Engineer: Which surface of the target does the binder cover?

Analyst: A helix and the neighbouring strands and loops of a DUF1508 domain-containing protein from Micromonosporaceae. The binder is a nanobody. Every structure and outcome here is a model's prediction, and none is a measurement.

Engineer: These are the sequences, numbered sequentially along each chain.

Target: MIRFEARQDGSGRWRLVSRTRAGADVLAHEAGTPDLLPWRQAVEWLRRGGGEVEVVGTPVEHFHWVLHAADGTVVAESPAVHRDPAVCRIAFTNAERAARTVFGGLREPQASGGRLTRHPARLS

Starting nanobody: EVQLQASGGGFVQPGGSLRLSCAASGATSDDYVMGWFRQAPGKEREFVSAIVIGSRTIHYYADSVKGRFTISRDNSKNTVYLQMNSLRAEDTATYYCAWDDAYGGFSESAYWGQGTQVTVSS

Structure prediction before any mutation:
């Protein structure tokens, strides 16, 4: 089960969480910068794509991904839990899918007639 | 509960080929990742290859195996294969299959098989 958690105090703190048999895995969270976007804006980059992902770290310190908006602003990150950069890229792909699952209707609050299931995932 | 059965390991000369298989039982999710990791004696477990299953199928490879290894899936079964060609001594390791239905990609919630030994030696 995928859950979205955001603080309602305007801080811009949020996380996208997968609940599993082992507890909870944090898939994505707010950027580690002091100048945070509102969470809806940050999550939209993860859901729609068009940003640029960077895998950061080493095998010893582990890897995390950092997502940049088109203007270079850091909009989202993952925890540094992956020992391999390819596994970290897989984790980013899954975070995108999770965001599309949870927020599929946010960009279309029914301005276009309410077909919620016309995601890119239906093209294949 | 997912259970994984890996097989296909063995002894092979450098330049040879092997095919590993991993069958997952008890898995019911339509969206998942399966993959292969390996661990040589005295070394950390390392990523080899993965296949992401969902509306699209995506294949991943560690740089050290690209062009030599191919991951594939039996469409009728929860079984993945790793075709290993042009094997080298440094490919000697215990190969572990992993399955994860979490969106985190082989997180702490992943299921692991007991492994199958691959030995590349002349």
């Amino acid at each position: 089960m995928i859950r979205f958690e955001a603080r309602q105090d305007g801080s811009g703190r949020w996380r996208l969480v997968s609940r599993t048999r082992a507890g909870a895995d944090v898939l994505a969270h707010e950027a580690g910068t002091p100048d945070l976007l509102p969470w809806r804006q940050a999550v939209e980059w993860l859901r729609r794509g068009g940003g640029e992902v960077e895998v950061v770290g080493t095998p010893v310190e582990h890897f995390h991904w950092v997502l940049h908006a088109a203007d270079g602003t850091v909009v989202a990150e993952s925890p540094a839990v992956h020992r391999d950069p390819a596994v970290c890229r897989i984790a980013f792909t899954n975070a995108e899918r999770a965001a599309r699952t949870v927020f599929g209707g946010l960009r279309e609050p029914q301005a276009s007639g309410g077909r919620l299931t016309r995601h890119p995932a239906r093209l294949s | 509960e997912v259970q994984l059965q890996a097989s296909g390991g063995g002894f092979v000369q450098p330049g040879g080929s092997l095919r590993l298989s991993c069958a997952a039982s008890g898995a019911t999710s339509d969206d998942y990742v399966m993959g292969w990791f390996r661990q040589a004696p005295g070394k950390e477990r390392e990523f080899v290859s993965a296949i992401v299953i969902g509306s699209r199928t995506i294949h991943y490879y560690a740089d050290s195996v690209k062009g030599r290894f191919t991951i594939s899936r039996d469409n009728s079964k929860n079984t993945v294969y790793l075709q290993m060609n042009s094997l080298r001594a440094e490919d000697t390791a215990t190969y572990y299959c992993a399955w994860d239905d979490a969106y985190g990609g082989f997180s702490e919630s992943a299921y692991w098989g007991q492994g199958t030994q691959v030995t590349v030696s002349s």

Does the mutant with glycine 104 to asparagine and serine 109 to arginine enhance binding?

Analyst: No, predicted binding is greatly diminished. In the nanobody's CDR3, Gly104 grazes the target's Leu27 and Asn94, while Ser109 rests on Thr20 and hydrogen-bonds through its backbone to Arg21. The mutant finds no reliable pose, perhaps from crowding or repulsion between arginines.

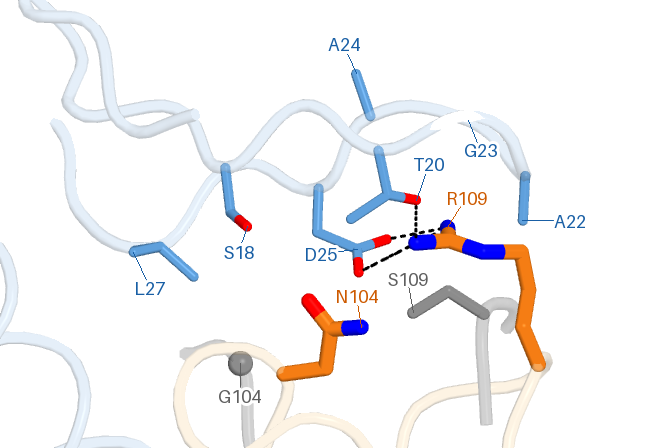
Glycine 104 to asparagine and serine 109 to arginine near Thr20, Asp25 and Leu27, with old side chains gray, new ones orange and target residues blue. In every panel, a dashed line is a polar contact in that particular model; the text follows the consensus of the predictions, so the two can differ.

Engineer: Would aspartate 31 to tyrosine leave binding unaffected?

Analyst: No, predicted binding rises. This CDR1 residue already touches the target's Arg97. Tyrosine keeps that contact and also packs against and hydrogen-bonds to Asn94, probably thanks to its longer reach. This becomes the parent sequence.

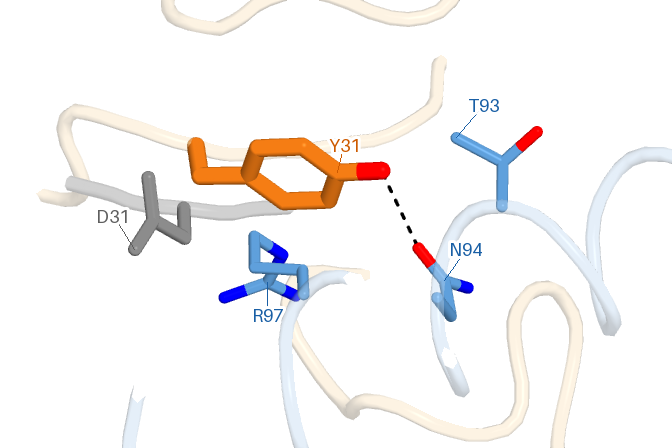
Aspartate 31 to tyrosine beside the target's Thr93, Asn94 and Arg97.

Engineer: Which direction does binding move with valine 52 to phenylalanine and aspartate 101 to asparagine?

Analyst: Sharply downward in the prediction, with no dependable pose. Val52 in CDR2 sits against the target's Ile90, while Asp101 in CDR3 only brushes Arg97. The ring may not fit, though the lost charge could also matter.

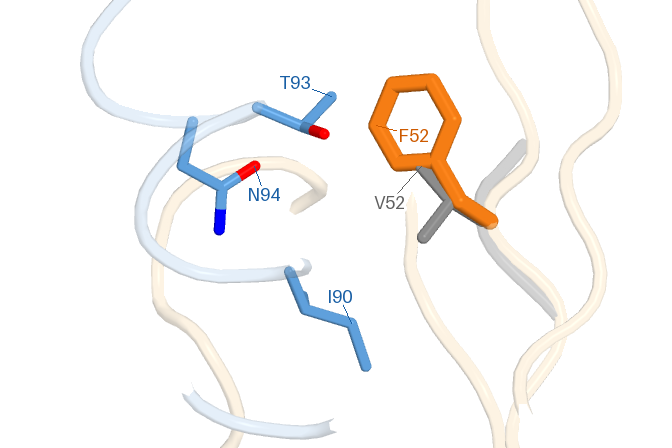
Valine 52 to phenylalanine, overlaid on the parent's pose, near the target's Ile90, Thr93 and Asn94.

Engineer: True or false: glycine 104 to serine, glycine 105 to tyrosine and tyrosine 111 to glycine weaken binding.

Analyst: True, it is predicted to be far weaker. Both glycines lie near the target's Asn94, and Tyr111 leans on Arg21. Adding bulk by the helix or removing that ring could explain why no pose holds.

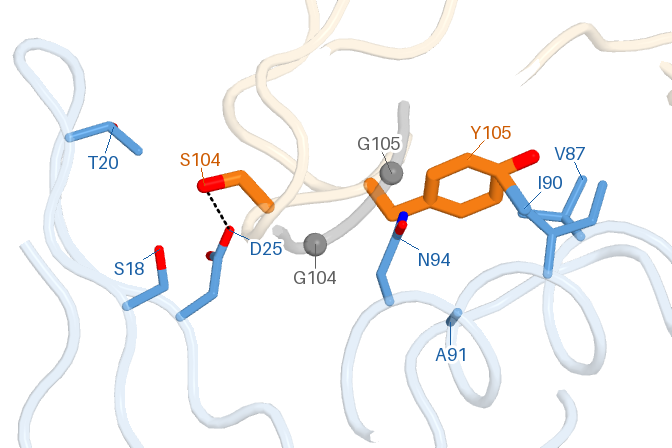
Glycine 104 to serine and glycine 105 to tyrosine among the target's Asp25, Ile90 and Asn94.

Engineer: Does binding get worse or better with tyrosine 103 to asparagine and alanine 110 to proline?

Analyst: Much worse, the model suggests, with no settled pose. Tyr103 in CDR3 covers the target's Ile2, Leu27, Arg97 and Ala98, whereas Ala110 just skims Arg21. Asparagine offers less greasy surface, and proline may distort the loop.

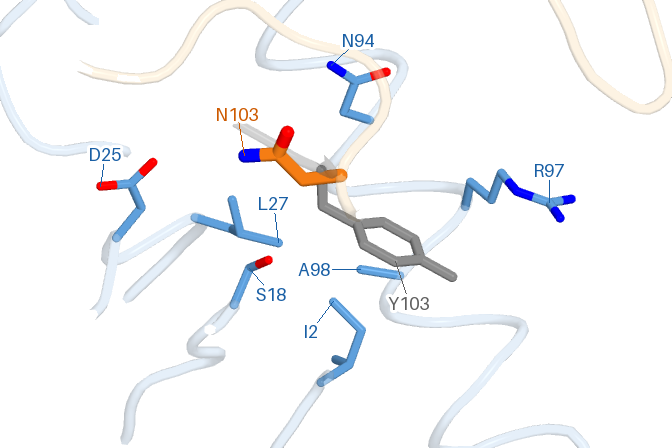
Tyrosine 103 to asparagine near the target's Ile2, Leu27, Asn94 and Arg97.

Engineer: Is binding enhanced by valine 52 to isoleucine, glycine 104 to phenylalanine and tyrosine 111 to arginine?

Analyst: No, computed binding is severely diminished, and the pose is uncertain. The edits add bulk by the target's Ile90 and Asn94 and put a positive charge where a ring meets Arg21. Any could be responsible.

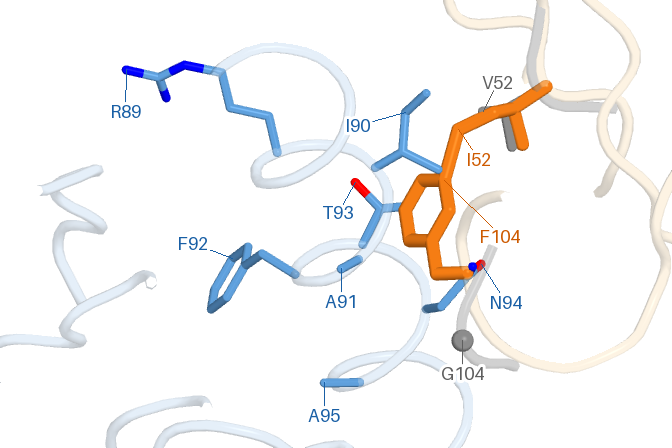
Glycine 104 to phenylalanine and valine 52 to isoleucine, overlaid on the parent's pose, near the target's Ile90, Ala91 and Asn94.

Engineer: Would isoleucine 58 to arginine and serine 109 to glycine leave binding unaffected?

Analyst: No, it is expected to rise. In CDR2, Arg58 packs against the target's Thr93, which isoleucine hardly reaches. Gly109 keeps the backbone bond to Arg21, which needs no side chain. Although Tyr103 loses its Leu27 contact and Asn94 bond, both edits enter the parent sequence.

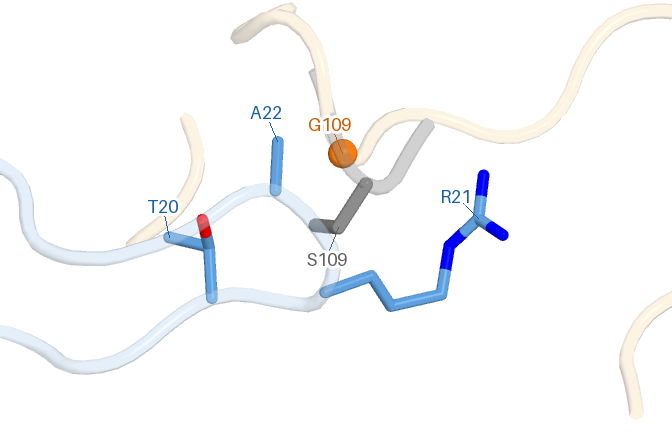
Serine 109 to glycine beside the target's Thr20, Arg21 and Ala22.

Engineer: Which way does binding move with alanine 50 to asparagine, serine 107 to asparagine and glutamate 108 to phenylalanine?

Analyst: Steeply downward, by prediction. The original residues lightly touch the target's Ile90, Asp25 and Ala22, respectively. The mutant docks differently, with Asn50 out of steady contact and Phe108 against the target's Glu5, Arg7, Arg13 and Arg15. That new patch apparently cannot replace the old one.

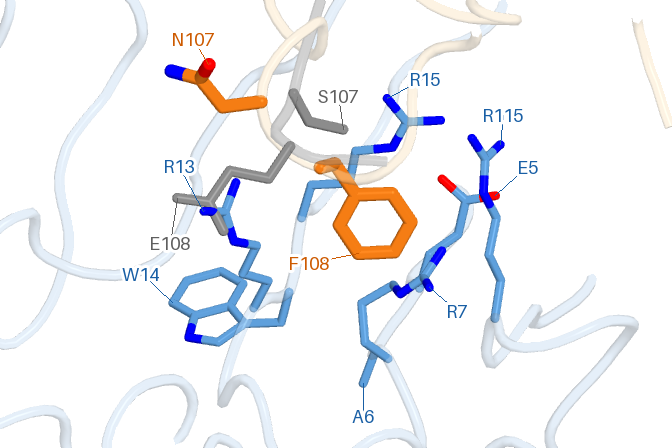
Glutamate 108 to phenylalanine and serine 107 to asparagine, with the parent overlaid on the mutant's pose, near the target's Glu5, Arg7, Arg13 and Arg15.

Engineer: True or false: alanine 102 to aspartate and glycine 105 to histidine weaken binding.

Analyst: False, modelled binding strengthens. Both CDR3 positions go from glancing to firmer contact: Asp102 makes a backbone hydrogen bond to the target's Arg97, and His105 nestles against His82 and Ala91. The backbone at 103 and 104 also bonds to Asn94, suggesting a better-seated loop. Both edits are kept.

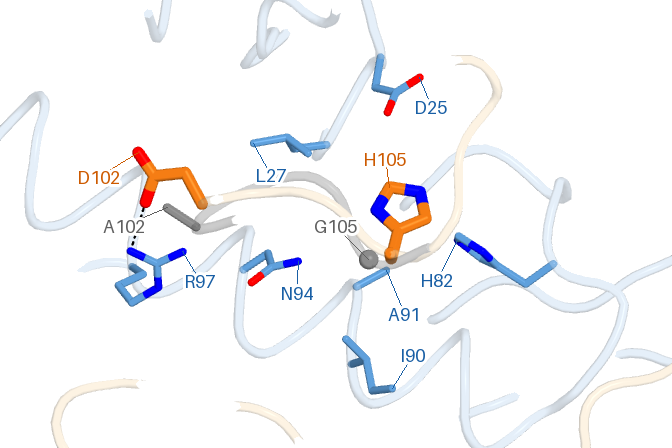
Alanine 102 to aspartate and glycine 105 to histidine near the target's His82, Ala91, Asn94 and Arg97.

Engineer: Worse or better with tyrosine 31 to arginine and valine 52 to phenylalanine?

Analyst: Far worse in the prediction, with no trustworthy pose. Arg31 could repel the target's Arg97, which tyrosine lies against. Phe52, by Ile90, now features in two steep drops, though never alone.

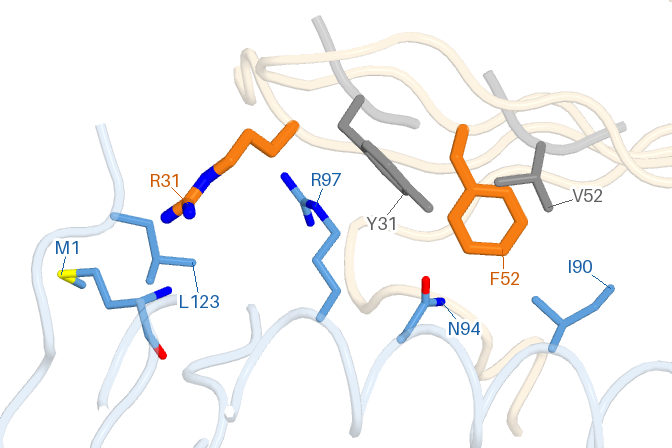
Tyrosine 31 to arginine and valine 52 to phenylalanine near the target's Ile90, Asn94 and Arg97.

Engineer: Do tyrosine 103 to leucine and tyrosine 111 to phenylalanine enhance binding?

Analyst: No, predicted binding is essentially unaltered. Leu103 retains only its contacts with the target's Asn94, and Phe111 still rests on Arg21 but loses the hydrogen bond. The pose shifts, and the framework's Phe47 and Tyr60 gain helix contacts that may compensate. The parent sequence stays.

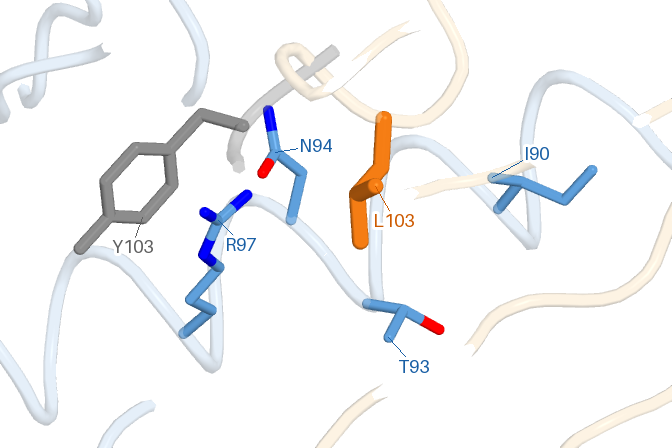
Tyrosine 103 to leucine, with the parent overlaid on the mutant's pose, near the target's Ile90, Asn94 and Arg97.

Engineer: Would aspartate 101 to serine, histidine 105 to isoleucine and tyrosine 111 to tryptophan leave binding unaffected?

Analyst: No, computed binding rises. Ile105 trades the target's His82 for Val87 and Ile90 while keeping Ala91, a plausible hydrophobic match. Trp111 preserves the packing on Arg21, and neither residue at 101 makes lasting contact. All three carry forward, with the credit unresolved.

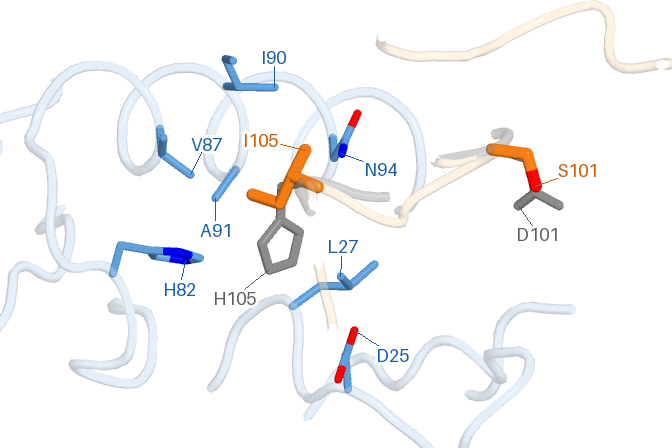
Histidine 105 to isoleucine and aspartate 101 to serine, with the target's His82, Val87, Ile90 and Ala91.

Engineer: Which direction does binding move with tyrosine 31 to leucine?

Analyst: Downward, the model predicts. Tyrosine lies against the target's Arg97, while leucine holds no steady contact, probably because it is shorter. Framework contacts gained at Ile90 and Thr93 do not make up for it, so Tyr31 stays.

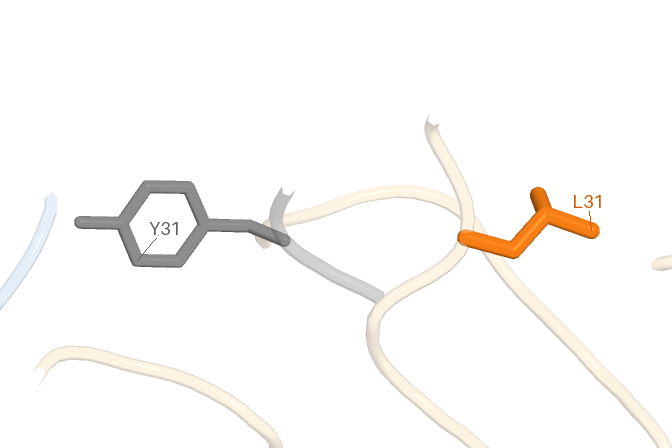
Tyrosine 31 to leucine, with the parent overlaid on the mutant's pose and no target residue near enough to draw.

Engineer: True or false: arginine 58 to tyrosine and glutamate 108 to leucine weaken binding.

Analyst: False, it is predicted to strengthen. Arg58 by now only grazes the target's Thr93, whereas Tyr58 packs against both Thr93 and Arg97. A neutral ring probably suits this positive region. Leu108 loosens the contact with Ala22, and Val52 eases off Ile90. Both edits join the parent sequence.

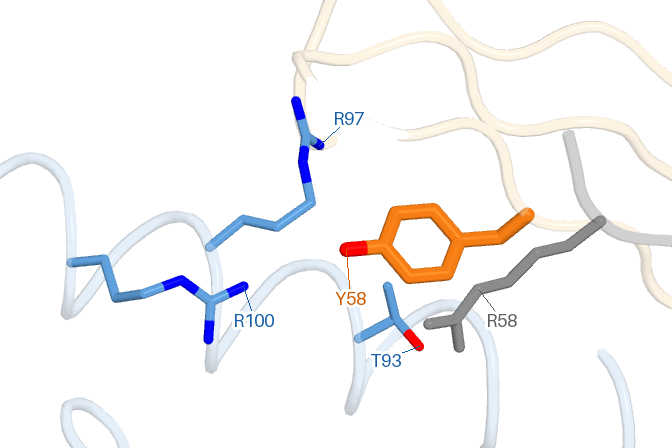
Arginine 58 to tyrosine beside the target's Thr93, Arg97 and Arg100.

Engineer: Does binding get worse or better with valine 52 to histidine and aspartate 102 to glutamine?

Analyst: Worse, most likely, according to the model. The pose shifts and His52 gains a hydrogen bond to the target's Asn94, but neutral Gln102 loses aspartate's salt bridge to Arg97. That loss may outweigh the gain.

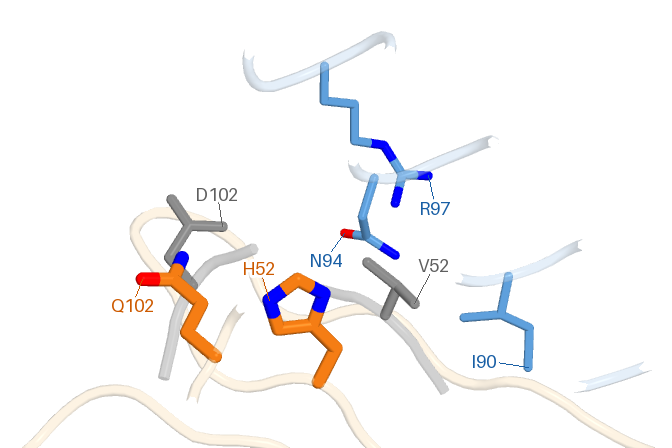
Valine 52 to histidine and aspartate 102 to glutamine near the target's Ile90, Asn94 and Arg97.

Engineer: Which design is best overall?

Analyst: The parent sequence carrying Tyr58 and Leu108. It is predicted to bind far better than the start, with a confidently modelled interface.

Final nanobody: EVQLQASGGGFVQPGGSLRLSCAASGATSDYYVMGWFRQAPGKEREFVSAIVIGSRTYHYYADSVKGRFTISRDNSKNTVYLQMNSLRAEDTATYYCAWDSDYGIFSLGAWWGQGTQVTVSS

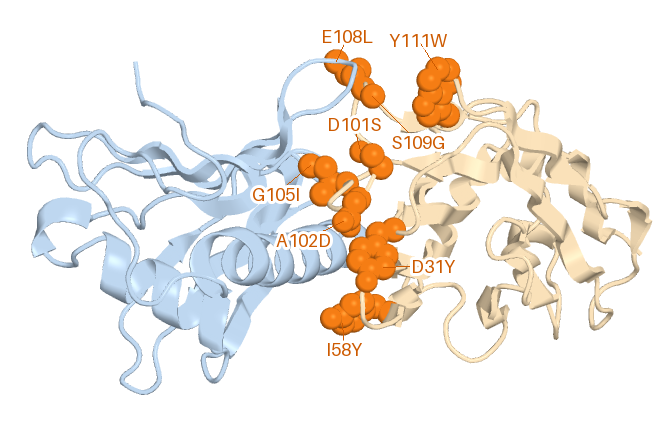
The final complex, with the target pale blue, the binder pale orange and side chains that differ from the start as orange spheres.

Engineer: What does this target want from a binder?

Analyst: The predictions favor hydrophobic and aromatic side chains along its helix, with acids facing its arginines. The nanobody's Phe47 and Tyr60 cover the target's Ile90, Tyr58 meets Thr93 and Arg97, and Ile105 sits against Ala91. Glu44 pairs with the target's Arg83, and Asp102 with Arg97. Tyr103 reaches from the target's Ile2 to Thr101, although a mutant with leucine there holds level. Position 31 prefers tyrosine to aspartate or leucine, even though it is not among the final design's main contacts.

Backbone bonds matter too, from 103 and 104 to the target's Asn94 and from 109 and 110 to Arg21, which also favors a ring at 111. The predictions argue against replacing Gly104, enlarging Val52, or placing arginine at 31, 109 or 111, though each warning comes from mutants with several edits.